Target, the UPF0237 protein DBY32_05990 from Bacteria: MRIVVTIVGKDRVGIIARVSNVLAEHNINILNINQNIMDGFFNMVLIANMENADLQLDKLKEVFNTLGEELGVEARVQSEDIFTAMHRI
Binder, the 63-residue starting design: SMMPEIARVALKLFKQGEPALLIVAVYNLAMDQDNGGLTEKELEEVMGPKDFKEFIDYIKKNQ

The predicted pose of the binder on its target:
Amino acid sequence: MRIVVTIVGKDRVGIIARVSNVLAEHNINILNINQNIMDGFFNMVLIANMENADLQLDKLKEVFNTLGEELGVEARVQSEDIFTAMHRI
Amino acid sequence: SMMPEIARVALKLFKQGEPALLIVAVYNLAMDQDNGGLTEKELEEVMGPKDFKEFIDYIKKNQ
């Protein structure tokens, strides 16, 4: 299963490192990253493969909600399926 | 709430021609009703009527 991770909030040192470490810790492979800094706001969306993950999507959502609170940013994990409709397959 | 600022980021990403996935993901975050997201009326107030119209037309094409 592929997922989309979205992080938006005030830019601060180490956000990418923290997100990457969490995904690696759970055997989740990052496939693509798009990021930008806009008016001091860090915004990132990444696509990952959780085929070999050691936890389920609902638990990963909780992990990222907690990480977001710790970092003072909005963090969200969603199935890629909600974004597949964008291509009008 | 950071949602107005996040909505302005989505608009700026759109105006700069950033990838659709990034624009839509940031928009979806700002509009998430389960987490204090903006209404469409609030989004229009943040962006202004002209930018809102153009932005929403883009979102509809890319959702």

The binder was a small helical protein lying across one face of the target. Its helix 1 ran over target strand residues that mix greasy and polar side chains: V8, N36, M38, F41, N43 and E74, with D39 in a loop beside them. Its helix 2 covered the target's T6, V8, V45 and I47 and reached toward F83 and M86 near the target's C-terminal end. Charge framed this greasy middle. The binder's K12 formed a salt bridge with the target's D39, and the binder's D32 formed another with the target's R76. In the turn between the two helices, the binder's E18 hydrogen-bonded to the target's N36. Structures and outcomes alike are computed, not measured: each verdict on binding reflects how a structure prediction model scored the interface.

The first variant carried N62E, a change on helix 4 near the binder's C-terminus. It ranked about the same as the starting design, which therefore stayed the best design so far. N62 had made only light contact with the target's M86, and E62 did little more, brushing A85 as well as M86. The swap put a negative charge in place of a neutral polar group, but at a spot with so little contact that probably mattered little.

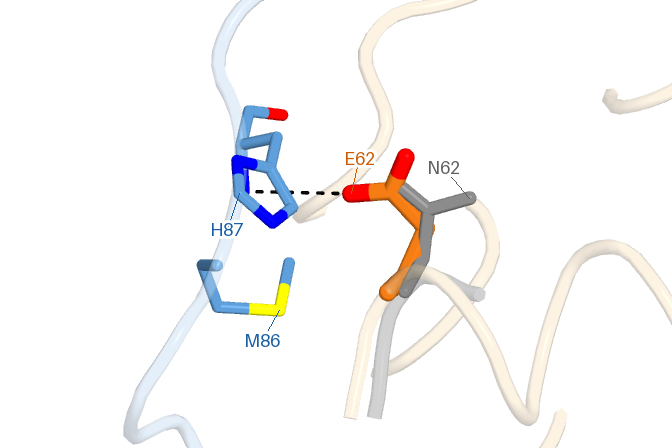
Close-up of N62E beside the target's M86 and H87, with the old side chain in gray, the new one in orange and the target's residues in blue. Dashes in these pictures mark polar contacts in a single prediction; the text goes by what most predictions agree on, which may be fewer bonds.

The next variant joined V9F on helix 1 to L21K at the start of helix 2. It ranked worse, and the starting design was kept. V9 had rested against the target's F41 and N43, while L21 had sat among V45, I47, F83 and M86. The model gave no reliable placement for either new side chain. Lysine's charge is a poor match for the greasy group around L21, which may account for some of the loss, but the pair was not separated.

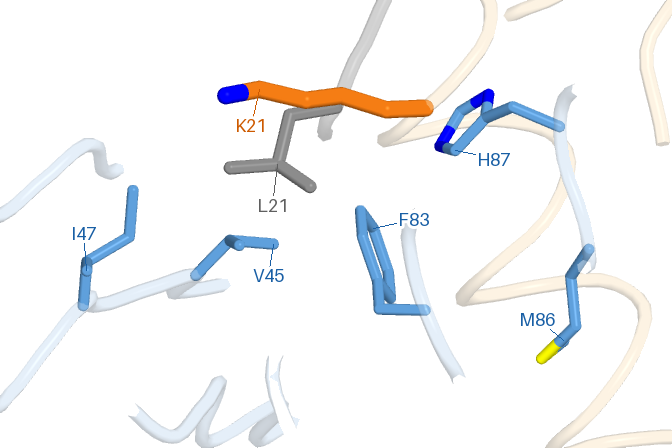
Close-up of L21K with the target's V45, I47, F83, M86 and H87.

E18T, in the turn between helices 1 and 2, was then combined with L29Q, near the end of helix 2. The variant was inferior by the score, and the starting design remained in place. E18 had supplied the hydrogen bond to the target's N36, and L29 had covered the target's T6 and V8 while lying along E74 and R76. Neither replacement was placed with confidence. Glutamine is more polar than leucine and so probably suits T6 and V8 less well, though the share of each change in the result is unknown.

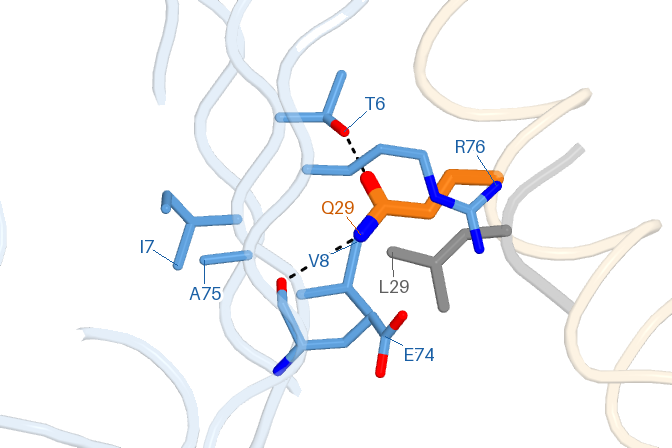
Close-up of L29Q with the target's T6, I7, V8, E74, A75 and R76.

N28Y changed a helix 2 residue facing the target's C-terminal end. This variant was predicted to bind far more tightly and became the best design so far. N28 had only grazed the target's F83, whereas Y28 lay firmly against both I82 and F83. A large aromatic ring offers these greasy neighbors much more surface than asparagine does, which is the likely reason for the gain. It came even though K12 lost some of its contact with the target's D39 and L13 lost its contact with N36.

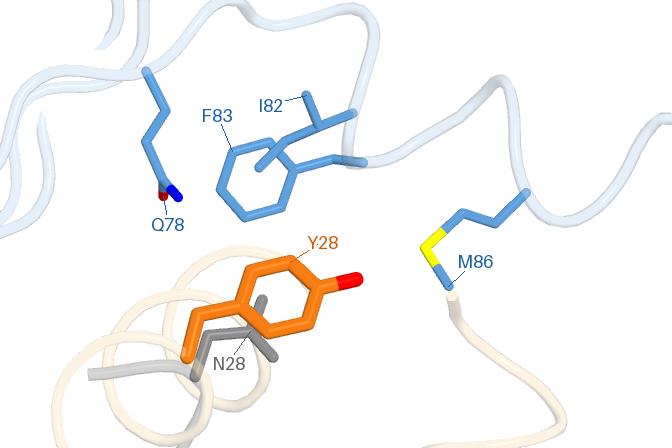
Close-up of N28Y with the target's Q78, I82, F83 and M86.

With Y28 now carried forward, L13I on helix 1 was paired with V24F on helix 2. The pair was predicted to weaken binding, so the N28Y design was retained. I13 still touched the target's M38, as L13 had, and F24 kept V24's contact with F83 while adding one with M86. On contacts alone the variant looked no poorer, so they do not explain the loss, and neither change can be singled out.

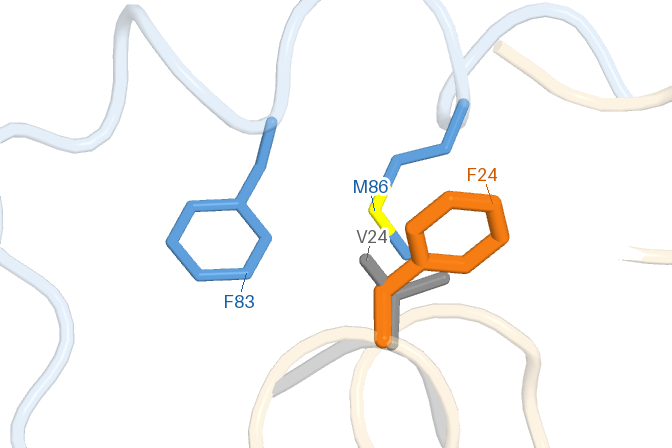
Close-up of V24F with the target's F83 and M86.

V9K was a single change in the middle of helix 1. It ranked far worse and was not kept. V9 had nestled against the target's F41 and N43, while K9 had no dependable predicted position. The simplest inference is that a charged side chain is a poor partner for F41, where a small greasy one had fitted.

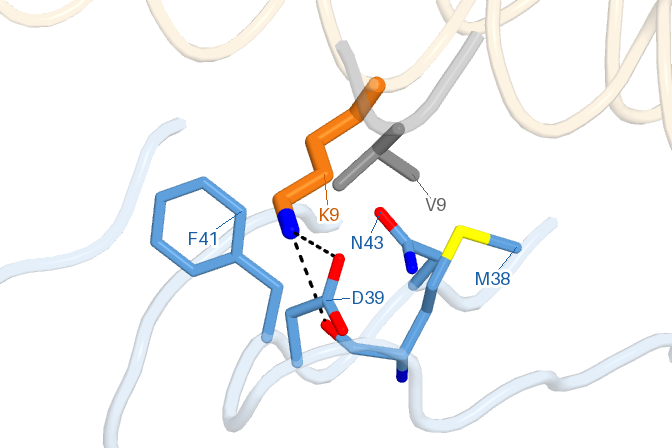
Close-up of V9K with the target's M38, D39, F41 and N43.

The following variant combined L13Y on helix 1 with K61E on helix 4. It was predicted to bind far more weakly, leaving the best design so far unchanged. Y13 actually reached more of the target than L13 had: it touched N36, M38 and N43 and formed a hydrogen bond to N43. Residue 61 had no steady contact with the target before or after. The listed contacts therefore give no reason for the drop, and they show that a fuller set of contacts need not mean a better prediction.

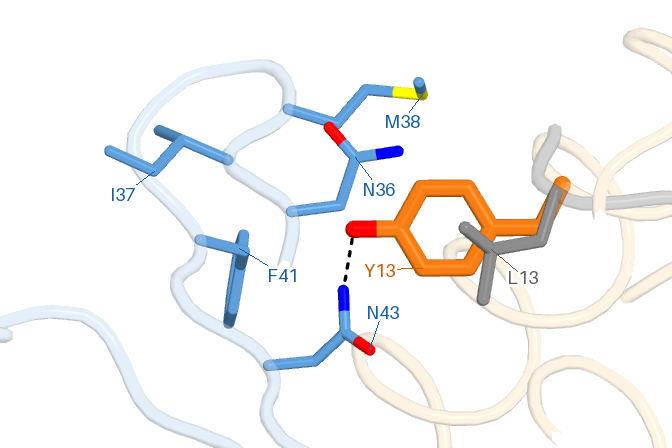
Close-up of L13Y with the target's N36, I37, M38, F41 and N43.

I6T altered a residue near the start of helix 1. Its predicted binding was far worse, and the change was dropped. I6 had sat over the target's V8 and alongside E74; T6 could not be placed confidently. Threonine is smaller and more polar than isoleucine, so it probably offered V8 too little greasy surface.

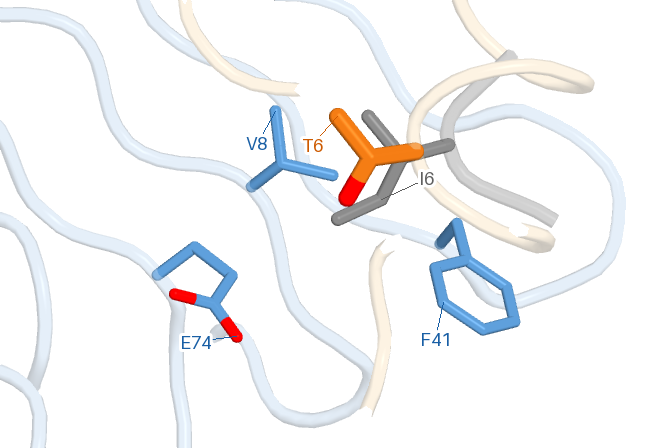
Close-up of I6T with the target's V8, F41 and E74.

I6L tested the same position with a side chain as greasy as the original and equal in size. The variant ranked far worse, and I6 stayed. Again the model settled on no trustworthy pose for the new residue. Since leucine differs from isoleucine mainly in where it branches, shape may matter here as well as greasiness.

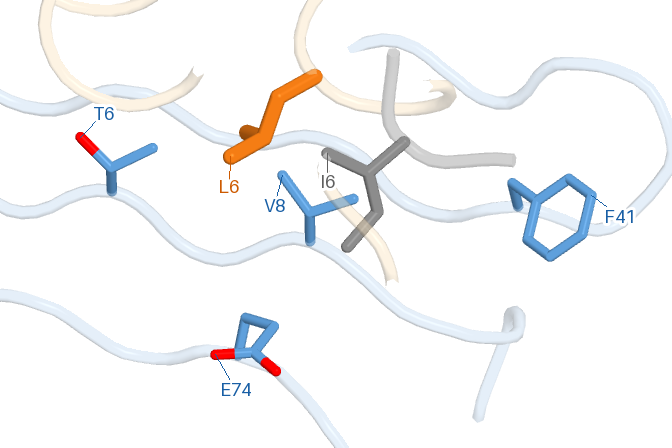
Close-up of I6L with the target's T6, V8, F41 and E74.

I6L then appeared together with L22V, a change on helix 2. The combination was far inferior by the score, so neither was adopted. L6 held on to the target's V8 but lost E74, while V22 kept V45 and gained N34. Nearby, the binder's M3 let go of E74 and its L21 let go of V45. Because I6L alone had already ranked far worse, this result says little about L22V.

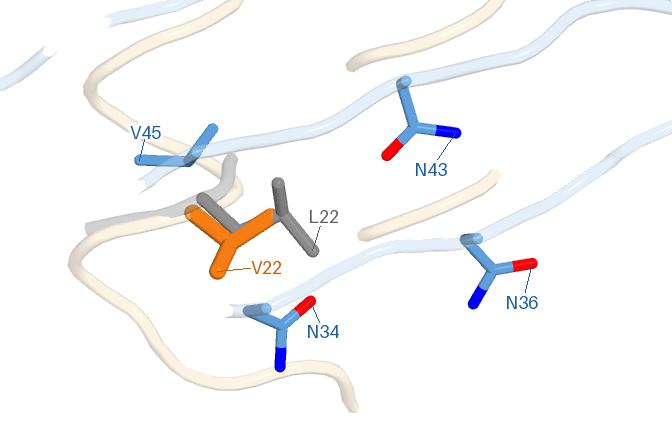
Close-up of L22V with the target's N34, N36, N43 and V45.

V24I on helix 2 was paired with D51N on helix 4. This variant was predicted to bind worse, and the best design so far was kept. I24 touched the target's F83 as V24 had and added M86, while residue 51 met the target in neither version. Elsewhere V9 gained M38, K12 regained its contact with D39, and L13 regained N36. None of these contacts accounts for the loss.

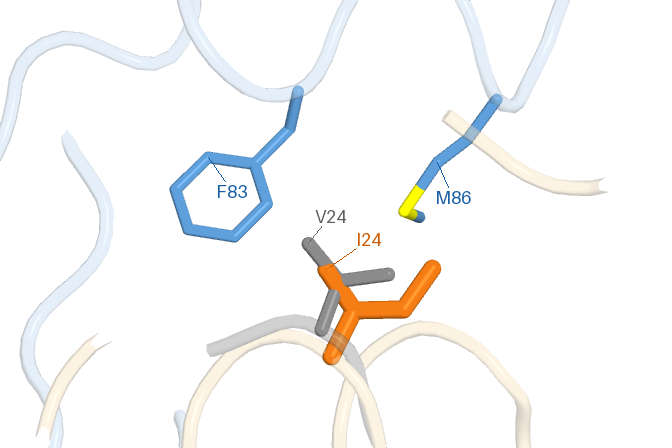
Close-up of V24I with the target's F83 and M86.

A25I placed a larger side chain in the middle of helix 2. It was predicted to weaken binding greatly, so A25 remained. The alanine had fitted closely against the target's T6, V45 and F83, and I25 found no confident position there. Both residues are greasy, so size is the more likely problem: there may be little room for anything beyond alanine.

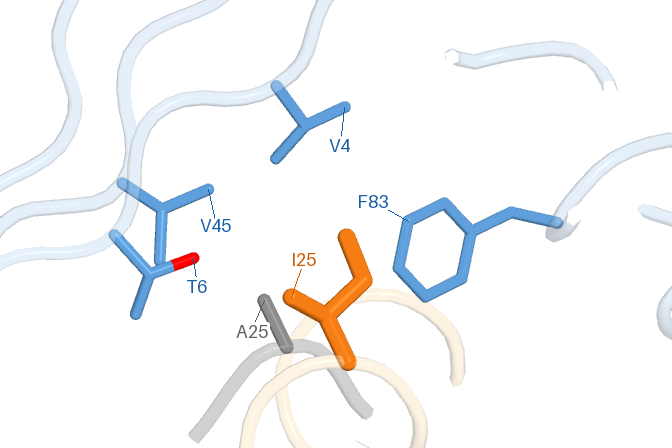
Close-up of A25I with the target's V4, T6, V45 and F83.

L22A made the opposite kind of change on the same helix, trimming a side chain. This variant also ranked far worse and was set aside. L22 had rested against the target's V45, and the model could not place A22 reliably. Alanine has much less greasy surface to offer V45, which plausibly explains the result.

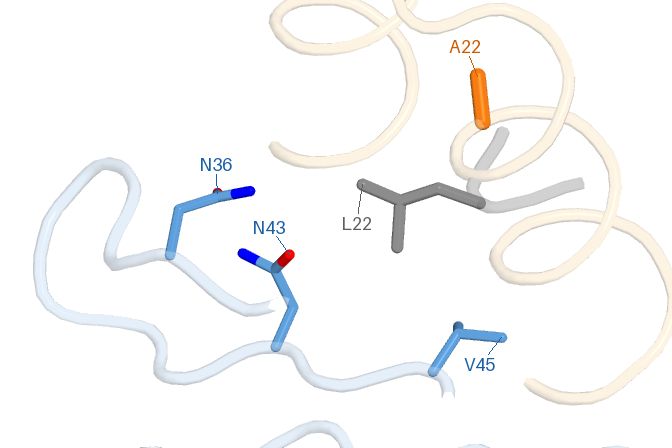
Close-up of L22A, laid onto the earlier design's pose, with the target's N36, N43 and V45.

L13D on helix 1 came together with A25L on helix 2. Predicted binding was far weaker, and both changes were discarded. L13 had touched the target's M38, and A25 had sat against T6, V45 and F83; neither new residue was placed with confidence. Aspartate's charge suits M38 poorly, and leucine, like isoleucine, is much larger than alanine. Either could have contributed.

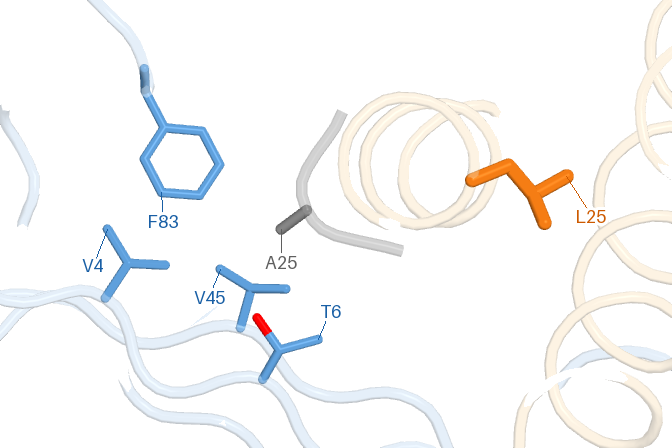
Close-up of A25L, laid onto the earlier design's pose, with the target's V4, T6, V45 and F83.

L13M on helix 1 was joined by M31L near the end of helix 2. The variant was predicted to strengthen binding and became the best design so far, carrying both changes forward with Y28. M13 touched the target's M38 just as L13 had, and residue 31 had no steady contact with the target in either version. Around them, I6 exchanged E74 for F41, V9 gained M38, and K12 gained contact with D39. Methionine is flexible as well as greasy, which may suit this spot, but the two changes were never tried apart.

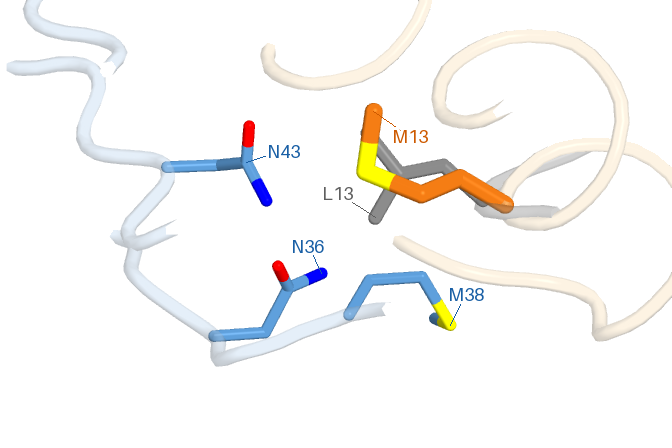
Close-up of L13M with the target's N36, M38 and N43.

P19H, in the turn, was combined with L22E on helix 2. The pair ranked far worse, and the best design so far stood. P19 had leaned on the target's N34, a contact H19 did not keep. L22 had covered N43, M44 and V45, whereas E22 met only N34 and V45. Setting a negative charge against V45 is a likely cost, though the share owed to P19H is unknown.

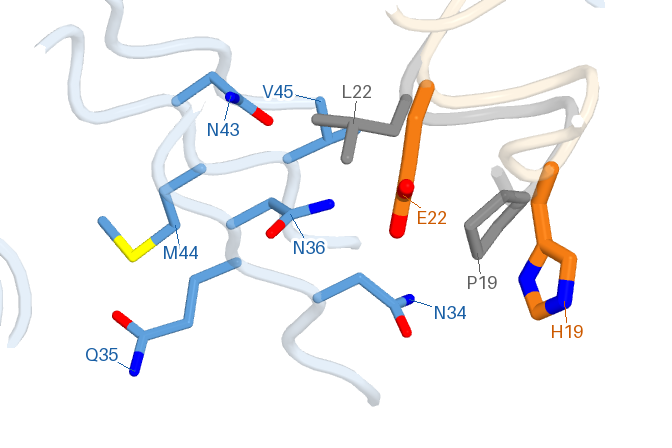
Close-up of L22E and P19H with the target's N34, Q35, N36, N43, M44 and V45.

Y58F removed a hydroxyl group from a helix 4 side chain. It made almost no difference to predicted binding and was not carried forward. Residue 58 had no steady contact with the target in either form, which fits so small an effect.

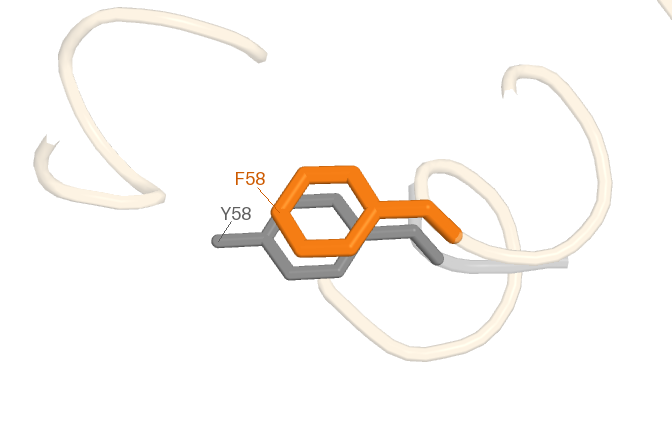
Close-up of Y58F, where no target residue is close enough to be drawn.

A30L enlarged a greasy residue on helix 2. The variant was predicted to bind far better and became the new best. Residue 30 did not steadily touch the target before or after, and some contacts elsewhere were lost: E18 with M38, A25 with V45, and V26 with V8. The interface contacts do not explain the gain. The larger side chain may help the binder's own packing, but that is only a guess.

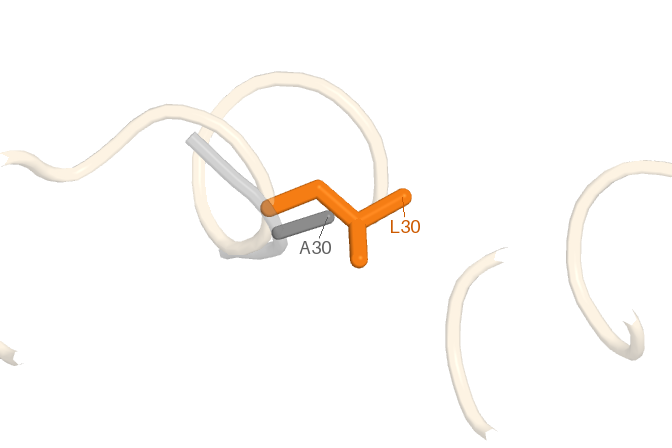
Close-up of A30L, where no target residue is close enough to be drawn.

The overall best was this last design, which combined L13M, N28Y, A30L and M31L and was predicted to bind far more tightly than the start.
Final design: SMMPEIARVALKMFKQGEPALLIVAVYYLLLDQDNGGLTEKELEEVMGPKDFKEFIDYIKKNQ

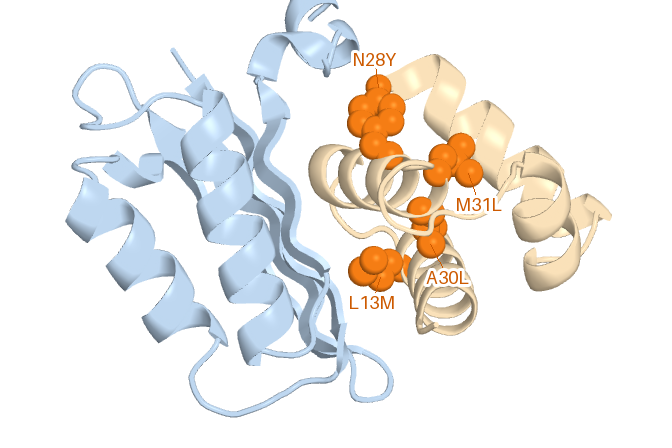
The whole final complex, with the target in pale blue, the binder in pale orange and the side chains that differ from the start as orange spheres.

In the final model, the side chain of Y28 also hydrogen-bonded to the backbone of the target's I82, and the backbone of the binder's Q63 bonded to T84 and A85.

For this target, the predictions favor a greasy, closely fitted center with charged and polar partners around it. On helix 1, position 6 favored isoleucine over both threonine and leucine, and position 9 favored valine over lysine. Position 13 did well with leucine or methionine; isoleucine, tyrosine and aspartate all appeared in losing pairs. On helix 2, position 22 called for leucine against V45, and position 25 for alanine, since isoleucine alone ranked far worse there. Valine at 24 and leucine at 21 and 29 look worth keeping, though their replacements were tested only in pairs. Position 28 favored a large aromatic residue against I82 and F83.

The salt bridges from K12 to D39 and from D32 to R76 persisted in the final model and are sensible to keep, although neither was tested by a change. What to avoid is charge facing the greasy patches, and bulk where alanine fits snugly. Extra contacts are not proof of improvement, as L13Y showed, and A30L showed that a residue away from the interface can matter a great deal.